# Mutating a nanobody against a thioredoxin family protein

Our target is a thioredoxin family protein: MNVGIVFFGASWCRPCKAAWPLTQRMAEEFGVALDYVDVEYGDNRANDVTAIPTVRAYDEHGDMVAEIRGNVSQGQLDAFFGELS

We start from this nanobody, with both chains numbered sequentially: QVQLQESGGGLVQAGGSLRLSCAASGRTSNIRAMGWFRQAPGKEREFVATIILRSGNAYYTDSVKGRFTISRDNAKNTVYLQMNSLKPDDTAVYYCAAKLYVTVNPPTESDAAYWGQGTQVTVSS

This is the structural model for those sequences.
Amino acid sequence: MNVGIVFFGASWCRPCKAAWPLTQRMAEEFGVALDYVDVEYGDNRANDVTAIPTVRAYDEHGDMVAEIRGNVSQGQLDAFFGELS
Amino acid sequence: QVQLQESGGGLVQAGGSLRLSCAASGRTSNIRAMGWFRQAPGKEREFVATIILRSGNAYYTDSVKGRFTISRDNAKNTVYLQMNSLKPDDTAVYYCAAKLYVTVNPPTESDAAYWGQGTQVTVSS
């Protein structure tokens, strides 16, 4: 599956600080693009994000194909990336 | 547009079993996960089980783990919920739901793109 990953977070979010480097390592390992989006800075992709951290995968058409909401652990990332391969 | 049709509900004594089915029809190629929610009288609709159609991985709410099994038949665009060791607390209308994306969290109602009409399950003591 040809996907891009977006990590949604904010500077005040302590769980985001823990989850971001885990997400970076997984994206590098899987060879997929990863963007960081701060939910407070007006990016339209964040308009329907209800919890942070949130990690989403989007296909080449821009459709979301996978999501983790709020609890971004190594185990959650393993499951998330496993459903992309 | 996708249509979901549930079947298999009914009345059963505590300790018994039922098997629910949900057949998807229409433009089903974008469905990535299917599952079940239930709504007991006077309660909010709650997540029960989901299966990822590509991988076959299944996820359950805690109260049904070990008793309920979700499975899929991709050739028939159908998922099944085998409900064993039924308890009166399992009494509810069971709704099939289809999602256009995978979540690794328990899904909420807002994750579902399509809903079935529901099938009643009644477990007598």

All the structures and binding outcomes here are computed predictions, not measurements.

## Trial 1: I52V

Let's begin in the nanobody's CDR2, where Ile52 rests against Glu83, on a target helix. Shortening it to valine is predicted to be neutral. Val52 only grazes Glu83, so the missing carbon probably contributes little here. The parent sequence, our best design so far, stays unchanged.

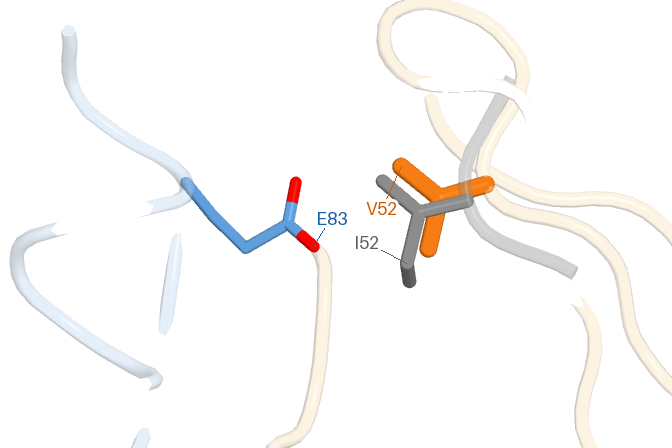
I52V beside target Glu83, with the old side chain in gray, the new one in orange and the target in blue. Here and below, any dashes link polar atoms that lie close in one sampled model; the text follows the consensus of the predictions, so the two can differ.

## Trial 2: V102R

Next we put arginine at Val102 in CDR3. This valine makes backbone-to-backbone hydrogen bonds with Val65 and Glu67 of a target strand, and touches the target's Ala66 and Glu83. The variant is predicted to bind worse, and we drop it. The model cannot place it reliably; a long, charged side chain may fit poorly where two backbones come so close.

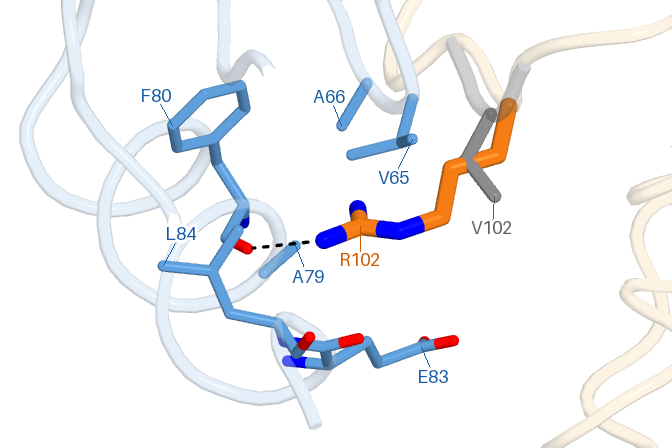
V102R with target Val65, Ala66, Ala79, Phe80, Glu83 and Leu84.

## Trial 3: V102I

Now the same valine, lying against target Ala66 and Glu83, becomes isoleucine. Predicted affinity increases, and this is our new parent sequence. Ile102 keeps both backbone partners and the Ala66 contact, though Glu83 drops out in this structure. Isoleucine shares valine's branch at the beta carbon, which favors an extended strand, and its extra carbon may fill the space better.

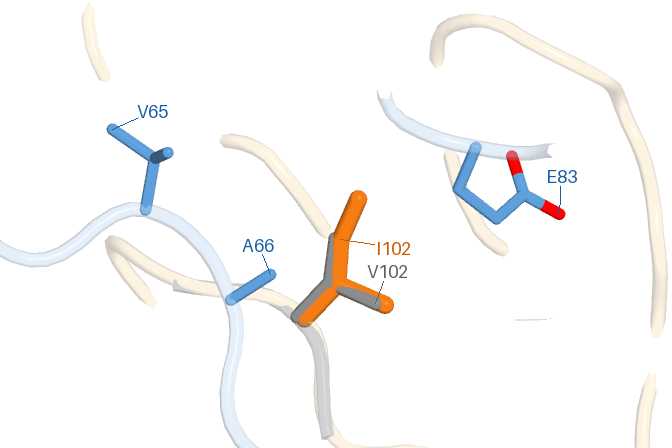
V102I with target Val65, Ala66 and Glu83.

## Trial 4: T108I

Further along CDR3, Thr108 just brushes Arg69 of the target strand. Replacing it with isoleucine is predicted to be beneficial, so we carry it forward. Yet Ile108 touches Arg69 just as lightly, and the contacts leave the gain unexplained.

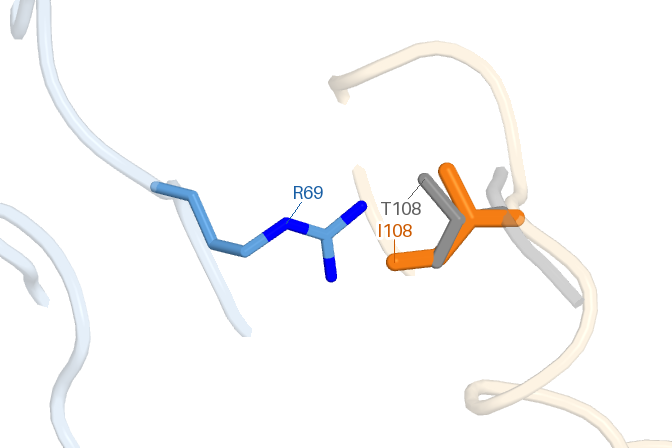
T108I beside target Arg69.

## Trial 5: I102L

We return to Ile102, which pairs with the target strand and in the parent sequence touches both Ala66 and Glu83, and try leucine. This ranks far lower, and isoleucine stays. No dependable complex emerges. The two residues are isomers, so shape is the likely issue: leucine, like arginine, lacks the beta branch.

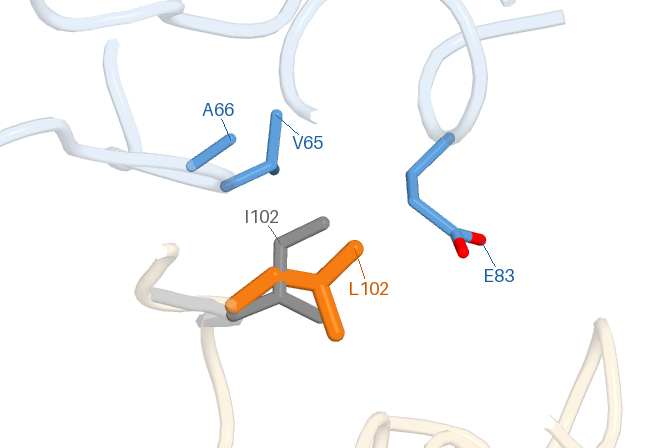
I102L with target Val65, Ala66 and Glu83.

## Trial 6: V104L

Here leucine replaces Val104 in CDR3. The valine bonds backbone to backbone with target Glu67 and nestles between strand and helix, against Ile68, Gln76, Ala79 and Phe80. Predicted affinity is about the same, so we keep valine. Leu104 retains the strand pairing and the hydrophobic contacts, and now meets Gln76 through a backbone hydrogen bond. This site seems more forgiving than position 102.

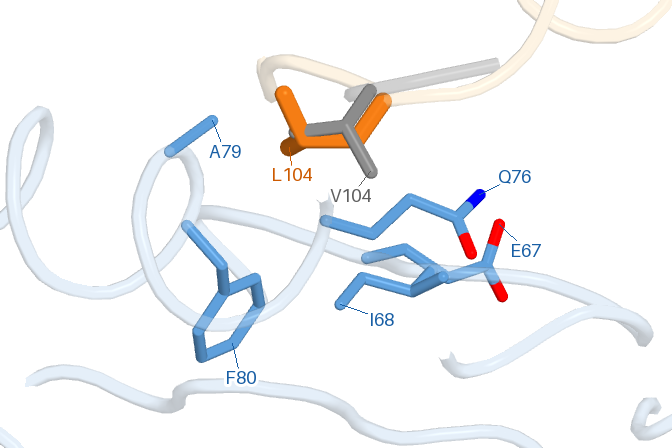
V104L with target Glu67, Ile68, Gln76, Ala79 and Phe80.

## Trial 7: R32F

Over in CDR1, Arg32 leans on target Val65, and we exchange it for phenylalanine. The variant is much less likely to bind, by the model, and is discarded. Its placement is uncertain, but a rigid, uncharged ring may be a poor substitute for a flexible, positive side chain near the target's Asp59.

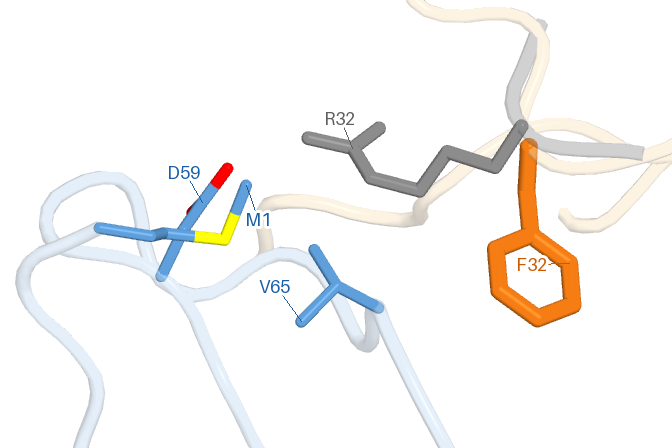
R32F, laid onto the earlier design's pose, with target Met1, Asp59 and Val65.

## Trial 8: I108L

What about leucine at the nanobody's Ile108, which hardly reaches target Arg69? The mutation is predicted to be neutral, and we leave it behind. Leu108 does lie more fully against Arg69, so a closer contact need not raise predicted affinity.

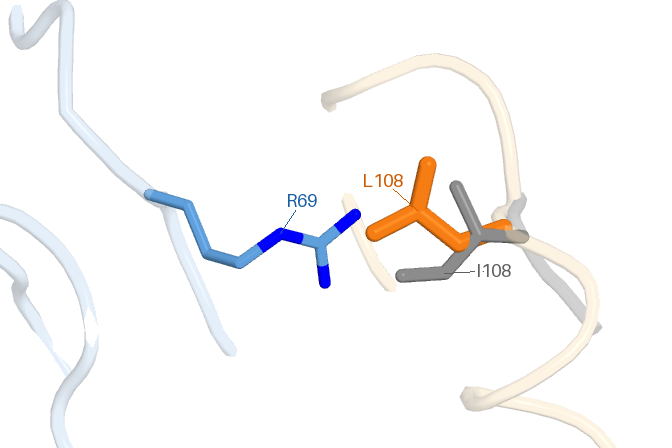
I108L beside target Arg69.

## Trial 9: Y101F

Tyr101 in CDR3 covers target Met64 and Val65, and phenylalanine removes just its hydroxyl. The variant ranks level with the parent sequence, which we retain. Phe101 keeps both contacts and adds target Glu67, suggesting that the ring does most of the packing.

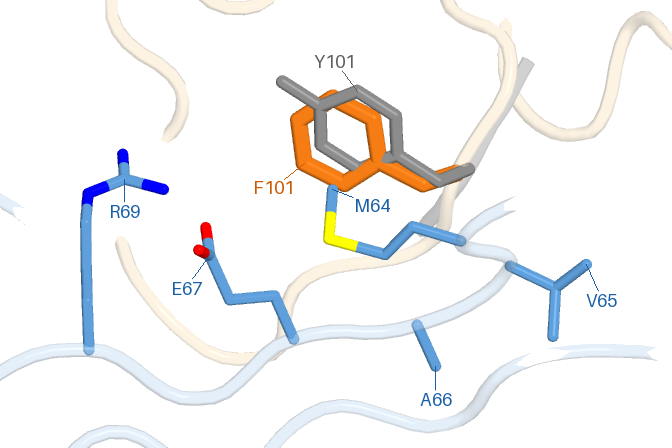
Y101F with target Met64, Val65, Ala66, Glu67 and Arg69.

## Trial 10: S55L

Back in CDR2, Ser55 hydrogen-bonds to target Glu83, and we substitute leucine. Predicted affinity decreases sharply, so serine stays. The model settles on no clear binding arrangement. Leucine cannot donate that side-chain hydrogen bond, and it probably crowds the carboxylate with nonpolar bulk.

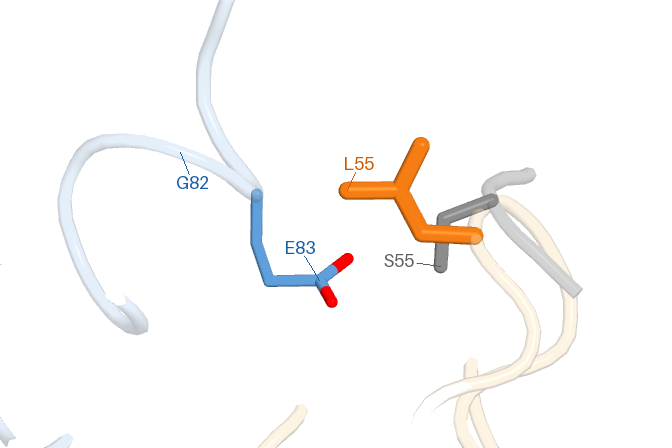
S55L with target Gly82 and Glu83.

## Trial 11: D111N

Asp111 in CDR3 forms a salt bridge with target Arg69, but also sits near the like-charged Glu67. Asparagine keeps the shape and removes the charge. This is predicted to be strongly deleterious, and we set it aside. We have no trustworthy structure to inspect, but the attraction to Arg69 plausibly outweighs any repulsion from Glu67.

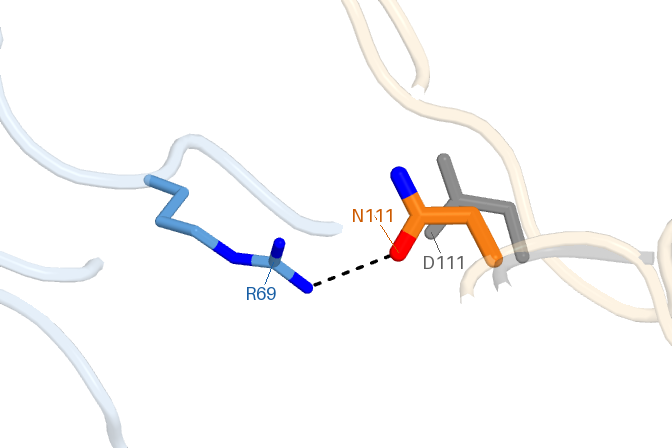
D111N beside target Arg69.

## Trial 12: N105W

Now tryptophan replaces Asn105, a CDR3 residue that touches target Arg69 and hydrogen-bonds to its backbone. The variant is predicted to bind far worse and goes no further. Its position on the target is unresolved. A large indole ring likely cannot reproduce the close polar contact of a small amide.

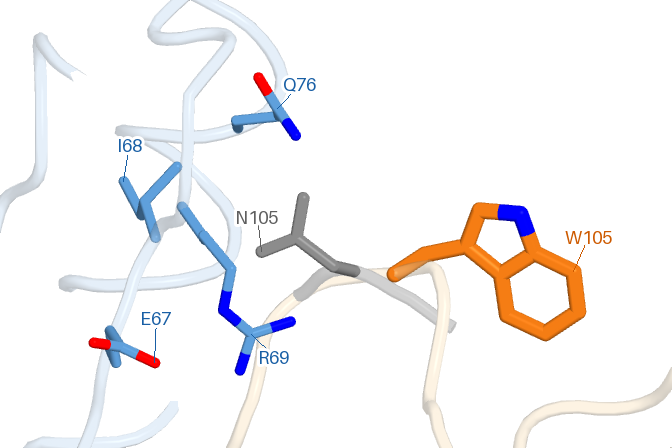
N105W with target Glu67, Ile68, Arg69 and Gln76.

## Trial 13: I52V and A112V

This trial puts valine at two nanobody positions: Ile52, against target Glu83, and Ala112 in CDR3, which has no consistent target contact. Predicted affinity increases greatly, and both mutations enter the parent sequence. Val52 rests on Glu83 and Val112 still has no regular partner, so the contacts offer no explanation. I52V was neutral earlier, but in a different background, and A112V has not been tried alone. We can credit only the pair.

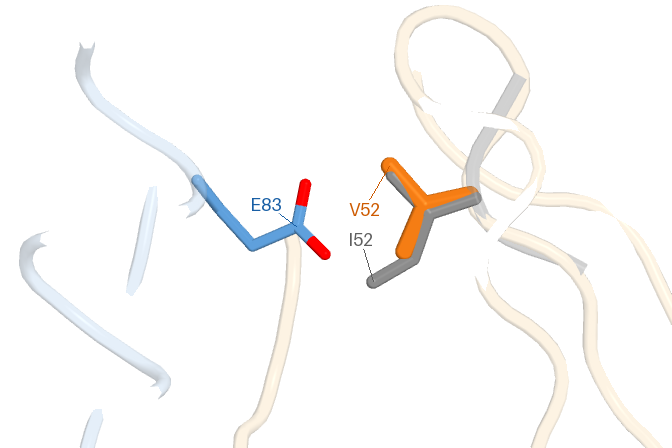
I52V beside target Glu83.

## Trial 14: S55E

We revisit the nanobody's Ser55 and its hydrogen bond to target Glu83, this time with glutamate. The variant ranks far lower, and we keep serine. Glu55 makes only glancing contact with target Glu83 and Ser85, while the nanobody's Tyr59 picks up a hydrogen bond to Glu83. Like leucine, glutamate is bigger than serine and lacks its donor, and it probably adds charge repulsion too.

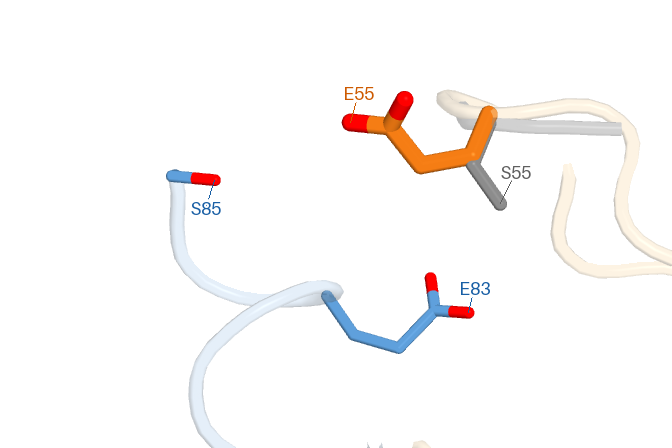
S55E with target Glu83 and Ser85.

## Trial 15: N30R and Y101F

Asn30 in CDR1, with no lasting target contact, becomes arginine, while Tyr101, over target Met64 and Val65, becomes phenylalanine. Together they are predicted to be deleterious, and neither is kept. Arg30 gains a salt bridge with target Asp63, and Phe101 holds both of tyrosine's contacts. Those contacts don't account for the decline, and this trial alone cannot assign it to either mutation.

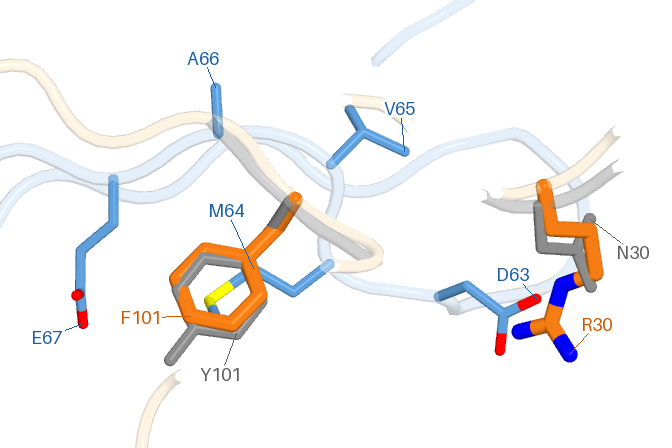
Y101F and N30R with target Asp63, Met64, Val65, Ala66 and Glu67.

## Trial 16: Y101F

Now we take Y101F alone, again altering the ring that covers target Met64 and Val65. It is predicted to bind worse, so tyrosine remains. Phe101 touches the same two residues, leaving no obvious cause. A mutation that was neutral in an earlier parent sequence carries a cost in this one, and could account for the previous trial's decline without N30R.

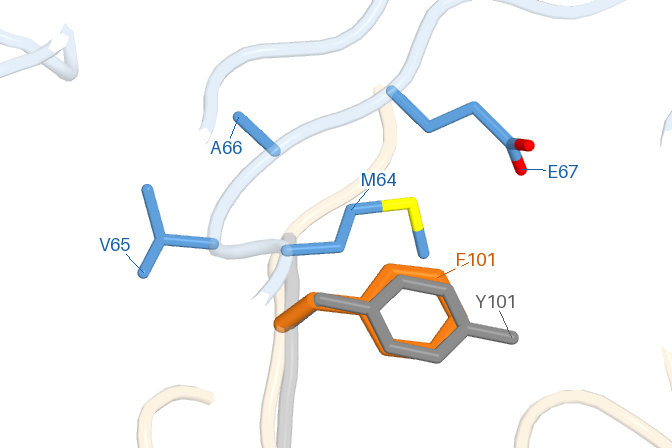
Y101F with target Met64, Val65, Ala66 and Glu67.

## Trial 17: K99M and Y101F

We pair the same change over target Met64 and Val65 with methionine at Lys99, a CDR3 residue without a stable target contact. The combination is predicted to be neutral, and the parent sequence stands. Met99 finds no regular partner either, Phe101 adds target Glu67, and the nanobody's Ile108 loses a contact with target Arg69. Compared with Y101F alone, K99M seems to offset the cost, perhaps indirectly through the loop's shape.

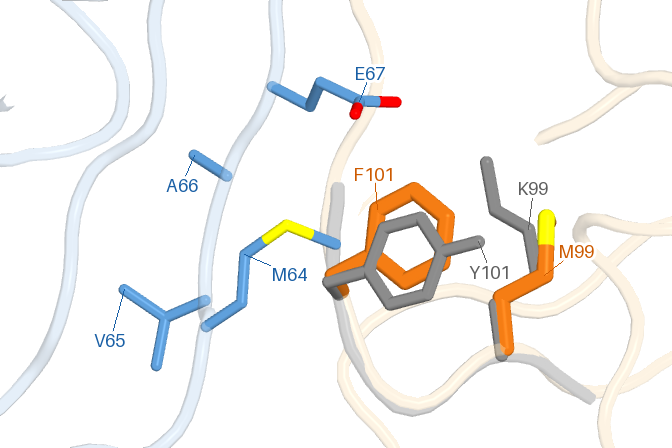
Y101F and K99M with target Met64, Val65, Ala66 and Glu67.

## Trial 18: N57S and D111Q

Here Asn57 in CDR2, hydrogen-bonded to target Glu83, becomes serine, and Asp111, salt-bridged to target Arg69, becomes glutamine. By the model, this variant is far less likely to bind, and we keep neither mutation. No convincing complex appears. Losing the charge at 111 could be enough, as D111N suggests, so the effect of N57S remains unknown.

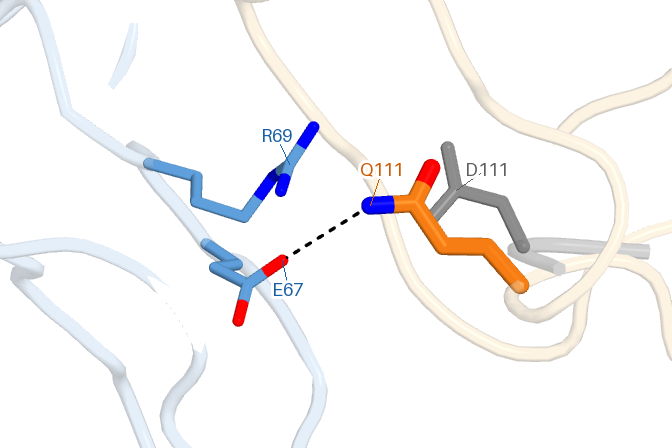
D111Q with target Glu67 and Arg69.

## The resulting design

The best design comes from trial 13 and carries I52V, V102I, T108I and A112V: QVQLQESGGGLVQAGGSLRLSCAASGRTSNIRAMGWFRQAPGKEREFVATIVLRSGNAYYTDSVKGRFTISRDNAKNTVYLQMNSLKPDDTAVYYCAAKLYITVNPPIESDVAYWGQGTQVTVSS

It is predicted to bind far better than the starting nanobody, and the model is confident of its interface. The original hydrogen bonds persist, Ile108 lies against target Arg69, and Arg32 forms a salt bridge with target Asp59.

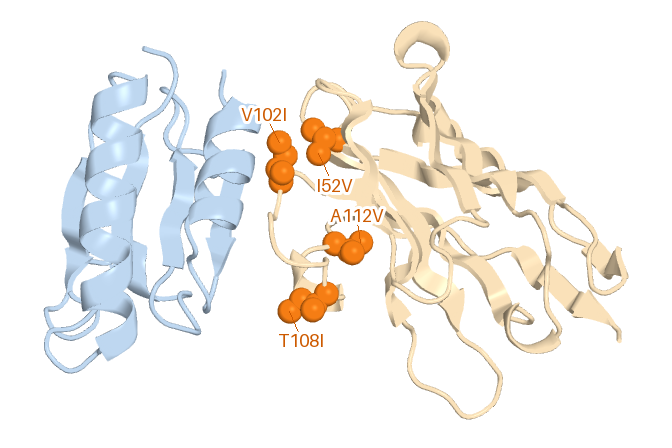
The whole final complex, with the target in pale blue, the nanobody in pale orange and the side chains that differ from the start as orange spheres.

## What this target wants

So what do the predictions favor? First, a CDR3 that pairs its backbone with target Val65 and Glu67. Nanobody position 102 prefers a beta-branched hydrophobe, isoleucine above valine, while 104 accepts valine or leucine against target Ile68, Ala79 and Phe80. Tyrosine at 101 is the safer ring over target Met64 and Val65.

Around that core, the predictions favor polar partners: serine at 55 for target Glu83, arginine at 32 near target Asp59, and, for target Arg69, asparagine at 105 and a negative charge at 111. Asn57 also bonds to Glu83, though it was never changed alone. At the margins, isoleucine or leucine suits 108, and valines at 52 and 112 are favored as a pair.

The model disfavors arginine or leucine at 102, leucine or glutamate at 55, phenylalanine at 32, tryptophan at 105 and a neutral amide at 111. And an added contact, even a salt bridge, does not guarantee higher predicted affinity.